Reading a nanobody interface on a GNAT-family acetyltransferase

The binder covers a mostly helical surface near the N-terminus of a GNAT-family acetyltransferase from the Terrabacteria group, where acidic side chains lie beside a small hydrophobic patch. The binder is a nanobody of 118 residues. All structures and binding changes described here are computational predictions rather than laboratory observations.

Target sequence: MSELVVIREMQEKDILALDTQFVQQGWPSRQEILMNYLEEQLVKQRTVFVAEKKATLLGYVTLLPLAKEGPFKNLYPEIADFNVFLPFQKQGVGRLLLNRAENVAKSYADTVSLGVGLHPGYGAAQRLYIKQGYVPDGSGVWFQNKQLKPNERCVNDDELVLYLSKKL

Starting binder sequence: QVKLEESGGGLVQAGGSLRLSCAASGRTDSINLMGWFRQTPGKERELVAAIIISRNRIHYADSVKGRFTISRDNAKSTVYLQMNSLKPEDTAVYYCAAHLRDESGFYWGPGTQVTVSS

The predicted pose of the binder on its target:
Amino acid sequence: MSELVVIREMQEKDILALDTQFVQQGWPSRQEILMNYLEEQLVKQRTVFVAEKKATLLGYVTLLPLAKEGPFKNLYPEIADFNVFLPFQKQGVGRLLLNRAENVAKSYADTVSLGVGLHPGYGAAQRLYIKQGYVPDGSGVWFQNKQLKPNERCVNDDELVLYLSKKL
Amino acid sequence: QVKLEESGGGLVQAGGSLRLSCAASGRTDSINLMGWFRQTPGKERELVAAIIISRNRIHYADSVKGRFTISRDNAKSTVYLQMNSLKPEDTAVYYCAAHLRDESGFYWGPGTQVTVSS
Repeated sequence: MSELVVIREMQEKDILALDTQFVQQGWPSRQEILMNYLEEQLVKQRTVFVAEKKATLLGYVTLLPLAKEGPFKNLYPEIADFNVFLPFQKQGVGRLLLNRAENVAKSYADTVSLGVGLHPGYGAAQRLYIKQGYVPDGSGVWFQNKQLKPNERCVNDDELVLYLSKKL
Repeated sequence: QVKLEESGGGLVQAGGSLRLSCAASGRTDSINLMGWFRQTPGKERELVAAIIISRNRIHYADSVKGRFTISRDNAKSTVYLQMNSLKPEDTAVYYCAAHLRDESGFYWGPGTQVTVSS
């Protein structure tokens, strides 16, 4: 029997299981952040999609109806906080999560956007987004929610972001 | 099992203020969200402001941030919406809403009309 990955909306019961995956990877707990996402989902300010196989949560992604920062602020929906847990990477899970978020965004928008970090930890995500058809918007990099000027100093951390978009 | 009664709507000039109240009765100790949604003709109800009671977290629609303030009287299961710097775009029917943990739907009040004239 083929074991299928199911993409569905996050439920409250998923928060502990997702958080356990973060902690098991040696990453800080995200329980408070995930509770905030559930609240935002209830009031339709964010949707969270989880990937599940045989009651195991493999990863998640969120979708904002409109981007709140960056060059696409108030223009396009934004895919944000995309995570596939380490044991489940390179198995097509990320593509399934992106496809579901894109399909939902397509019901109300013709373009979807995202931001990606620039340090090496984001290399796989950058490659996936390019292969999935995302292209840079042309505004250059953004640091701490502001467009970075030529020769301006920054830190190559998670707040240094390149924004991409995809026509749906 | 939960009943919501709104008050405070009406007609106000642009730039003015209005205060909405919503009192809950029934299973009020089970309510985890109270707040306000609004609807204009031909559109779906949209969030205005909501309080997540268990975590004391407040959510606002971007269009009202800085102008509207939601607050709660814990003792009376009542929420208030202070609406300042009102614009004609704020004209809508405002609905009080409540959500109980472990239920799939919202409880709604009958709605109160807010009309902002220029």

Residues are numbered sequentially along each chain, without an antibody numbering scheme. At the start, binder L33, H99 and F106 gather around target L42, while binder L47 and H59 rest against target V43. Binder I52, R55, R57 and H59, all in CDR2, meet target E39. Each design is made from, and compared with, the best one so far, called the current lead. All edits are to the binder.

Design 1. Binder F106, in CDR3, lies against target L42. Does F106→H confer improved recognition of the target?

Prediction: Yes, modelled recognition improves, and this design becomes the current lead. H106 still touches target L42, hydrogen-bonds to its backbone and reaches target K44. The binder shifts, bringing its F37 against target V43 and K44 and its I52 against L42, while its Y60 loses a backbone hydrogen bond to target Q45. Histidine may suit this spot because its small ring can both pack and hydrogen-bond.

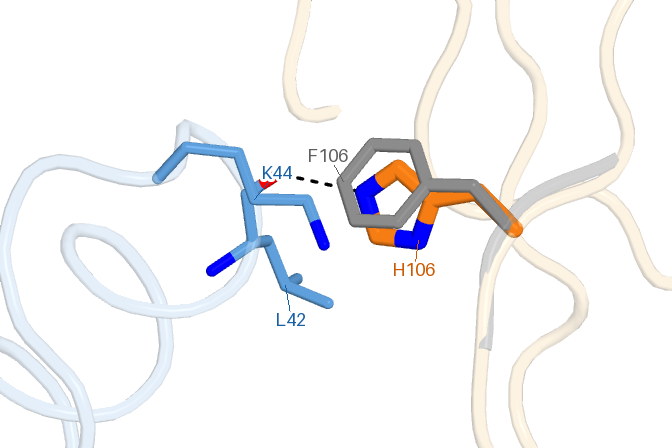
F106→H beside target L42 and K44, with the old binder laid onto the new pose, the old side chain gray, the new one orange and target residues blue. Only one of the repeated predictions is pictured each time, with dashes for its possible hydrogen bonds; the discussion ignores those that don't recur across predictions.

Design 2. Binder L33, in CDR1, also contacts target L42. Is L33→Y positive, negative or null for predicted affinity?

Prediction: Strongly negative, most likely. The binder has no reliable placement on the target, so there are no new contacts to interpret. The larger side chain or its polar hydroxyl may fit poorly against the hydrophobic patch.

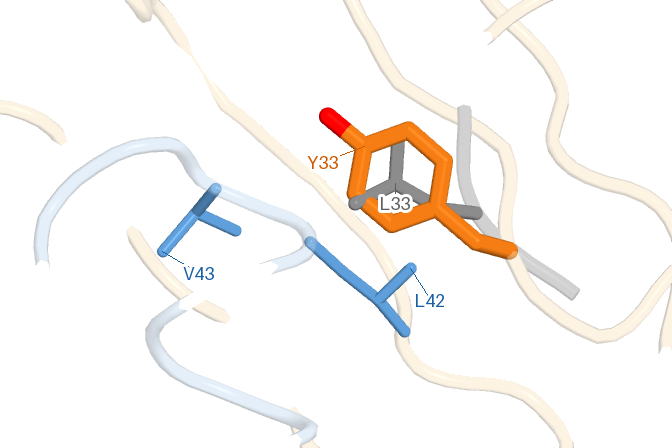
L33→Y beside target L42 and V43.

Design 3. Binder L33 and H106 both touch target L42, and H106 also bonds to its backbone and meets target K44. In what direction, if any, would L33→V/H106→L move binding?

Prediction: Sharply downward, with no dependable complex modelled. Valine has a shorter reach than leucine, and a leucine side chain cannot supply histidine's hydrogen bond. Either edit could be responsible.

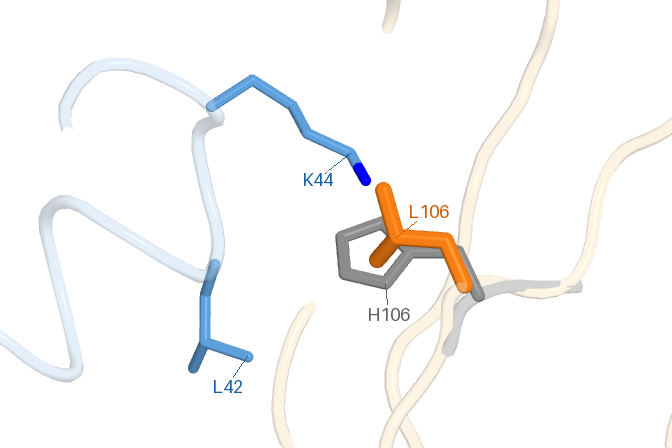
H106→L beside target L42 and K44, with the variant laid onto the earlier design's pose.

Design 4. In the current lead, binder R55 forms salt bridges with target E32 and E39 and leans on M35, while binder S104 only grazes target Q11. Could R55→W/S104→Y give the binder a tighter hold?

Prediction: No, the computed hold stays similar, and neither edit is kept. W55 lies against target E12, M35 and L38, Y104 against target E9 and Q11, and binder W108 now meets target K44. The added packing may roughly repay the lost salt bridges.

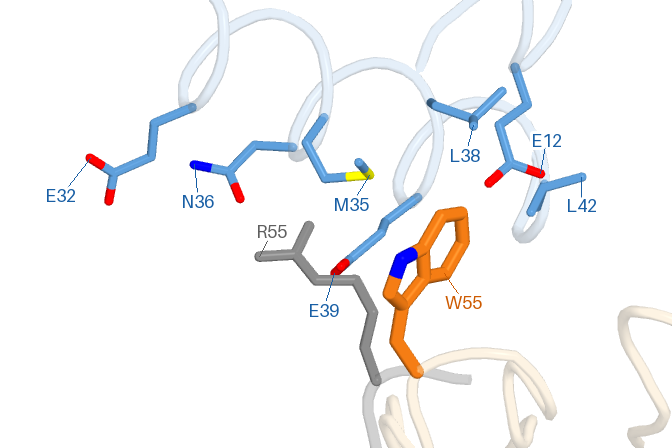
R55→W among target E12, E32, M35, L38 and E39.

Design 5. Binder L33 sits against target L42, and binder S104 lies at the edge of the interface by target Q11. If we introduce L33→Q/S104→E, should we expect the binder to improve?

Prediction: No, expect a steep decline. No convincing binding arrangement emerges. Glutamine brings a polar amide to a hydrophobic contact, and glutamate adds negative charge near target E9, but their effects cannot be separated.

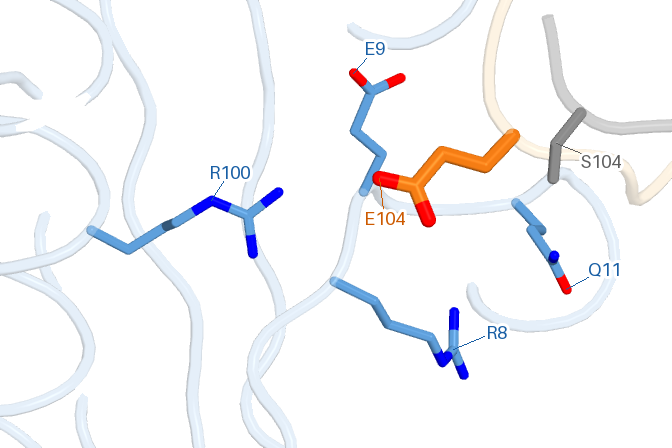
S104→E near target R8, E9, Q11 and R100.

Design 6. Binder H59 hydrogen-bonds to target E39 and touches V43, while binder R101 forms a salt bridge with target E12. Would H59→Y/R101→L strengthen the binder's grip?

Prediction: No, modelled binding stays roughly where it is, and the current lead stands. Y59 preserves histidine's contacts and also packs against target E39, whereas L101 scarcely reaches E12. Binder L47 gains contact with target Q45, and binder I52 loses target L42. The salt bridge may be dispensable, unless tyrosine is compensating for its loss.

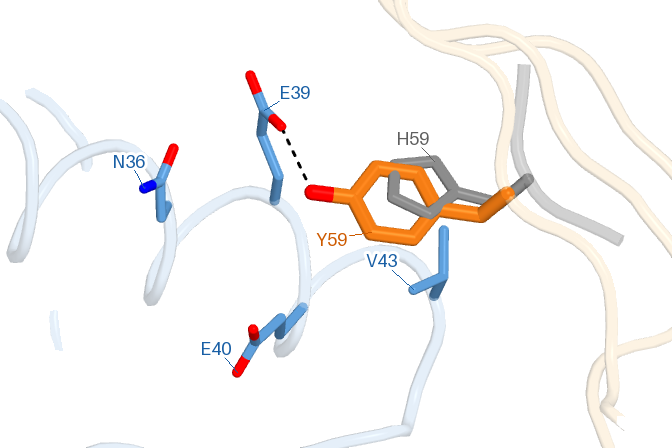
H59→Y beside target N36, E39, E40 and V43.

Design 7. Binder N32 just brushes target L42, and binder E103 has no lasting contact with the target. Does N32→S/E103→G improve recognition?

Prediction: No, computed recognition worsens greatly, and the binder's position becomes uncertain. The old contacts do not explain this. A change in loop shape or flexibility is one possibility.

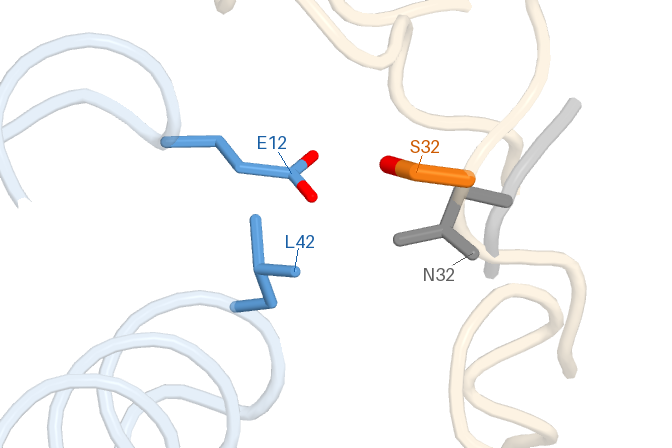
N32→S near target E12 and L42.

Design 8. Binder H106 rests against target L42 and K44 and bonds to the L42 backbone. Would you rate H106→Y as positive, negative or null for predicted affinity?

Prediction: Most likely negative, by a wide margin. Y106 makes the same kinds of contact with the same residues, so the contacts leave the drop unexplained. Since histidine also outperforms phenylalanine, the site may prefer a smaller ring.

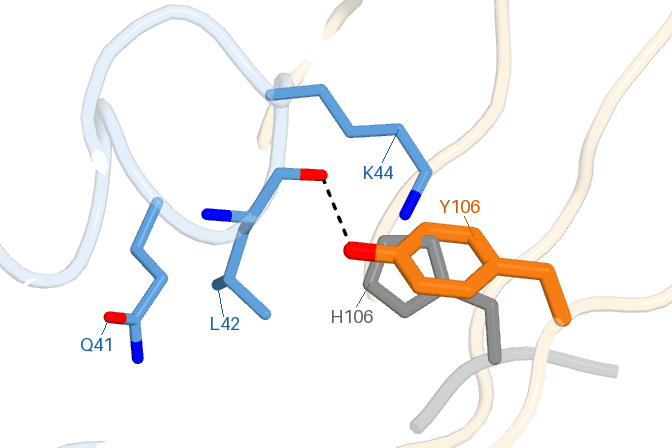
H106→Y beside target Q41, L42 and K44.

Design 9. Binder L33 touches target L42, and binder R57 lies along target E39 in a salt bridge. Which way, if any, would L33→I/R57→H move binding?

Prediction: Far downward, with no trustworthy placement in the model. Histidine is shorter than arginine and mostly uncharged, so it probably gives up the salt bridge. Isoleucine's branching near the backbone could also disturb the fit.

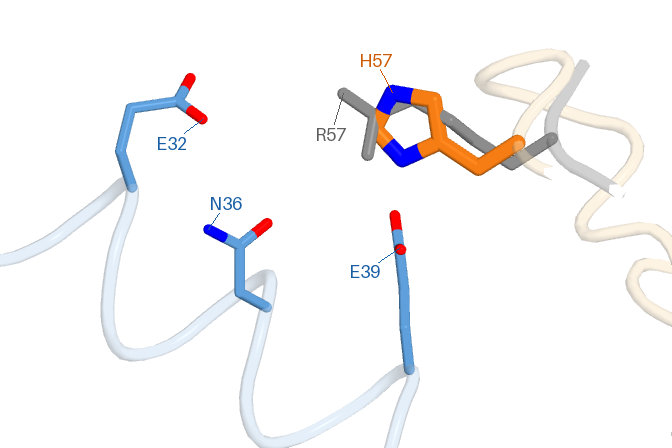
R57→H near target E32, N36 and E39.

Design 10. Binder H59 offers target E39 a hydrogen bond and target V43 a surface to rest on. Could H59→M tighten the binder's hold?

Prediction: No, the expected hold stays similar, and the edit is not kept. M59 loses the hydrogen bond but lies along target E39, E40 and V43. With histidine, tyrosine and methionine all tolerated, covering this surface may matter more than bonding to it.

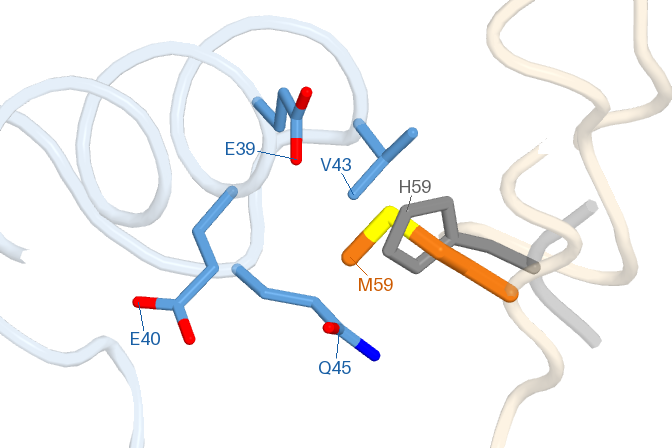
H59→M beside target E39, E40, V43 and Q45.

Design 11. Binder L33 contacts target L42, while binder R55 pairs with target E32 and E39 and touches M35. If we introduce L33→F/R55→W, should we expect a better binder?

Prediction: Yes, improvement is expected, and both edits join H106 in the current lead. F33 spans target L42 and V43. W55 covers target E12, I15, M35 and E39 and hydrogen-bonds to E39. Binder N32 and S54 also gain hydrogen bonds to target E12.

Broader aromatic packing plausibly helps. W55 brings no net gain in design 4, which hints at a role for F33 or for the pair, but neither edit is tested alone. Because phenylalanine fits here, tyrosine's trouble in design 2 may lie in its hydroxyl more than its size, although that design also lacks W55.

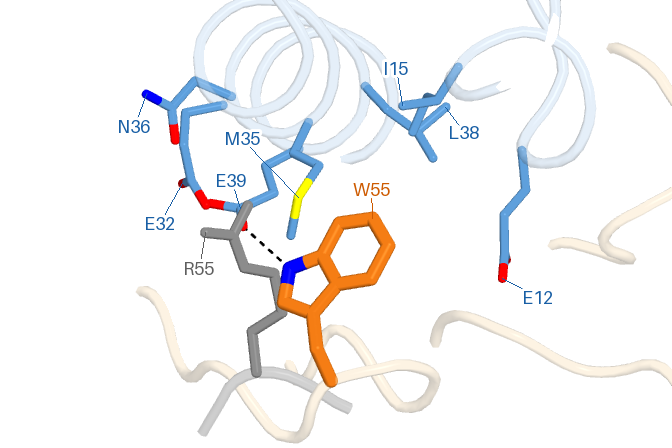
R55→W among target E12, I15, E32, M35 and E39.

Design 12. Binder W55 now covers target E12, I15, M35 and E39, and binder H106 engages target L42 and K44. Would W55→R/H106→Y strengthen the grip?

Prediction: No, it greatly weakens the modelled grip. R55 forms a salt bridge with target E32, touches M35 and hydrogen-bonds to N36. Y106 keeps target K44 and the backbone bond but stops packing against L42. Binder F37 loses target V43, and binder S54 loses its bond to target E12. Tyrosine is harmful by itself in design 8, so the cost of removing tryptophan remains unclear.

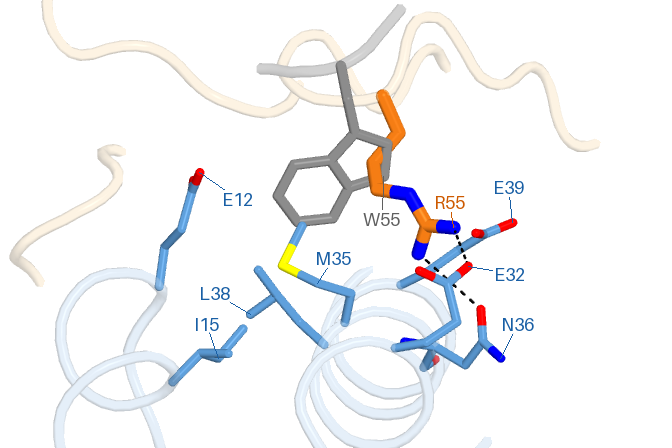
W55→R among target E12, I15, E32, M35, N36 and E39.

Design 13. Binder F33 lies over target L42 and V43, and binder I52 against target E39 and L42. Does F33→S/I52→Y confer better recognition?

Prediction: No, computed recognition is much worse, and no credible complex results. Serine probably leaves the hydrophobic patch uncovered, while tyrosine may crowd the helix. Either could account for the decline.

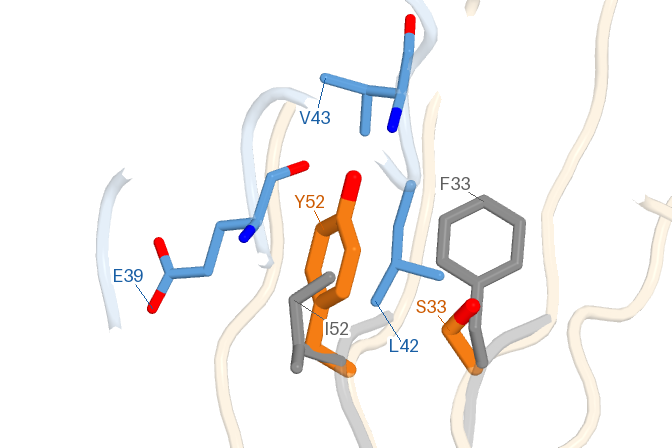
F33→S/I52→Y beside target E39, L42 and V43, with the variant laid onto the earlier design's pose.

Design 14. Binder R57 forms a salt bridge with target E39, and binder H99 touches target L42. Is R57→I/H99→F positive, negative or null for predicted affinity?

Prediction: Heavily negative, most likely, and the binder cannot be placed with confidence. Isoleucine cannot pair with a carboxylate, and phenylalanine is bulkier and less polar than histidine. Both designs that replace R57 fare badly, suggesting that its charge matters, though each carries another edit.

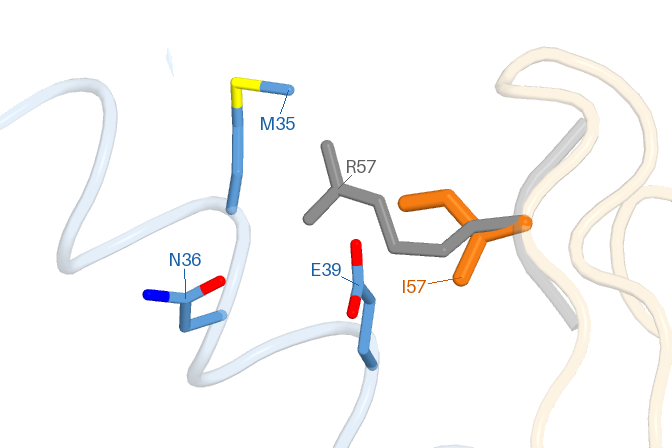
R57→I near target M35, N36 and E39, with the variant laid onto the earlier design's pose.

Design 15. In the current lead, binder N32 hydrogen-bonds to target E12. In what direction, if any, would N32→W move binding?

Prediction: Steeply downward in the model. W32 presses against target E12, L38 and L42, but the hydrogen bond is gone and binder H59 loses target V43. The large ring may unsettle the surrounding fit by more than its new contacts are worth.

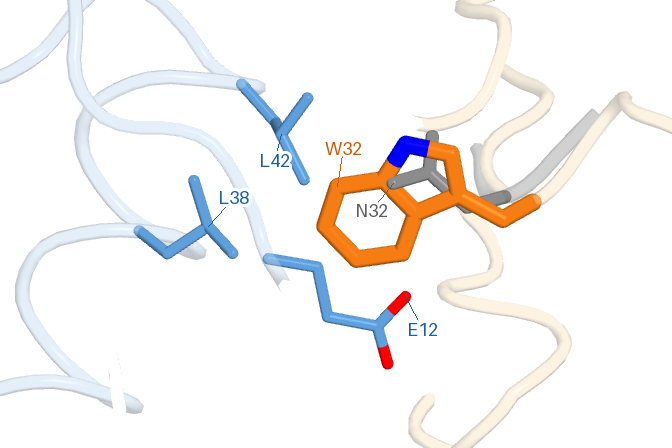
N32→W beside target E12, L38 and L42.

The best overall is design 11, carrying L33→F/R55→W/F106→H. It is predicted to bind far better than the starting design, with moderate confidence in the modelled interface.

Final binder sequence: QVKLEESGGGLVQAGGSLRLSCAASGRTDSINFMGWFRQTPGKERELVAAIIISWNRIHYADSVKGRFTISRDNAKSTVYLQMNSLKPEDTAVYYCAAHLRDESGHYWGPGTQVTVSS

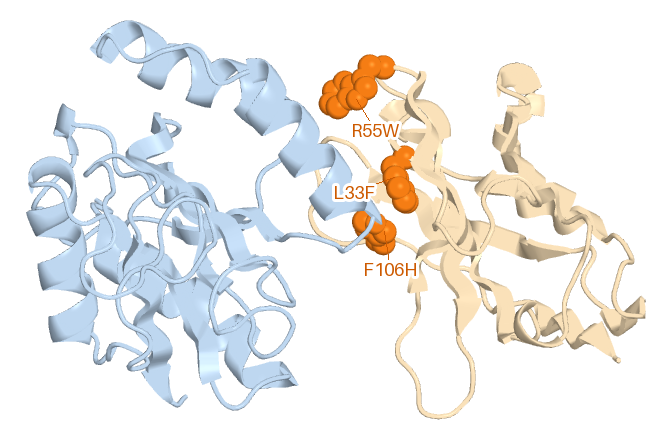
The whole final complex, with the target pale blue, the binder pale orange and the side chains from L33→F/R55→W/F106→H as orange spheres.

The predictions favor a binder that closely covers target L42 and V43 and supplies polar partners to target E39 and E12. At the hydrophobic patch, they favor a nonpolar side chain at binder position 33, with phenylalanine alongside W55 the best combination tried, and a compact, hydrogen-bonding histidine at 106. Binder F37, L47, I52 and H99 complete that cover. Toward the acidic residues, the favored binder has a broad tryptophan ring at 55, a positive arginine at 57 and small hydrogen-bond donors at 32 and 54. Position 59 accepts several side chains, and 101 may not need its charge.

The predictions argue most directly against tyrosine at binder position 33 or 106 and tryptophan at 32. With less certainty, because the edits come in pairs, they also disfavor small, polar or beta-branched residues at 33, leucine at 106, bulkier residues at 52 or 99, replacing R57, and N32→S/E103→G.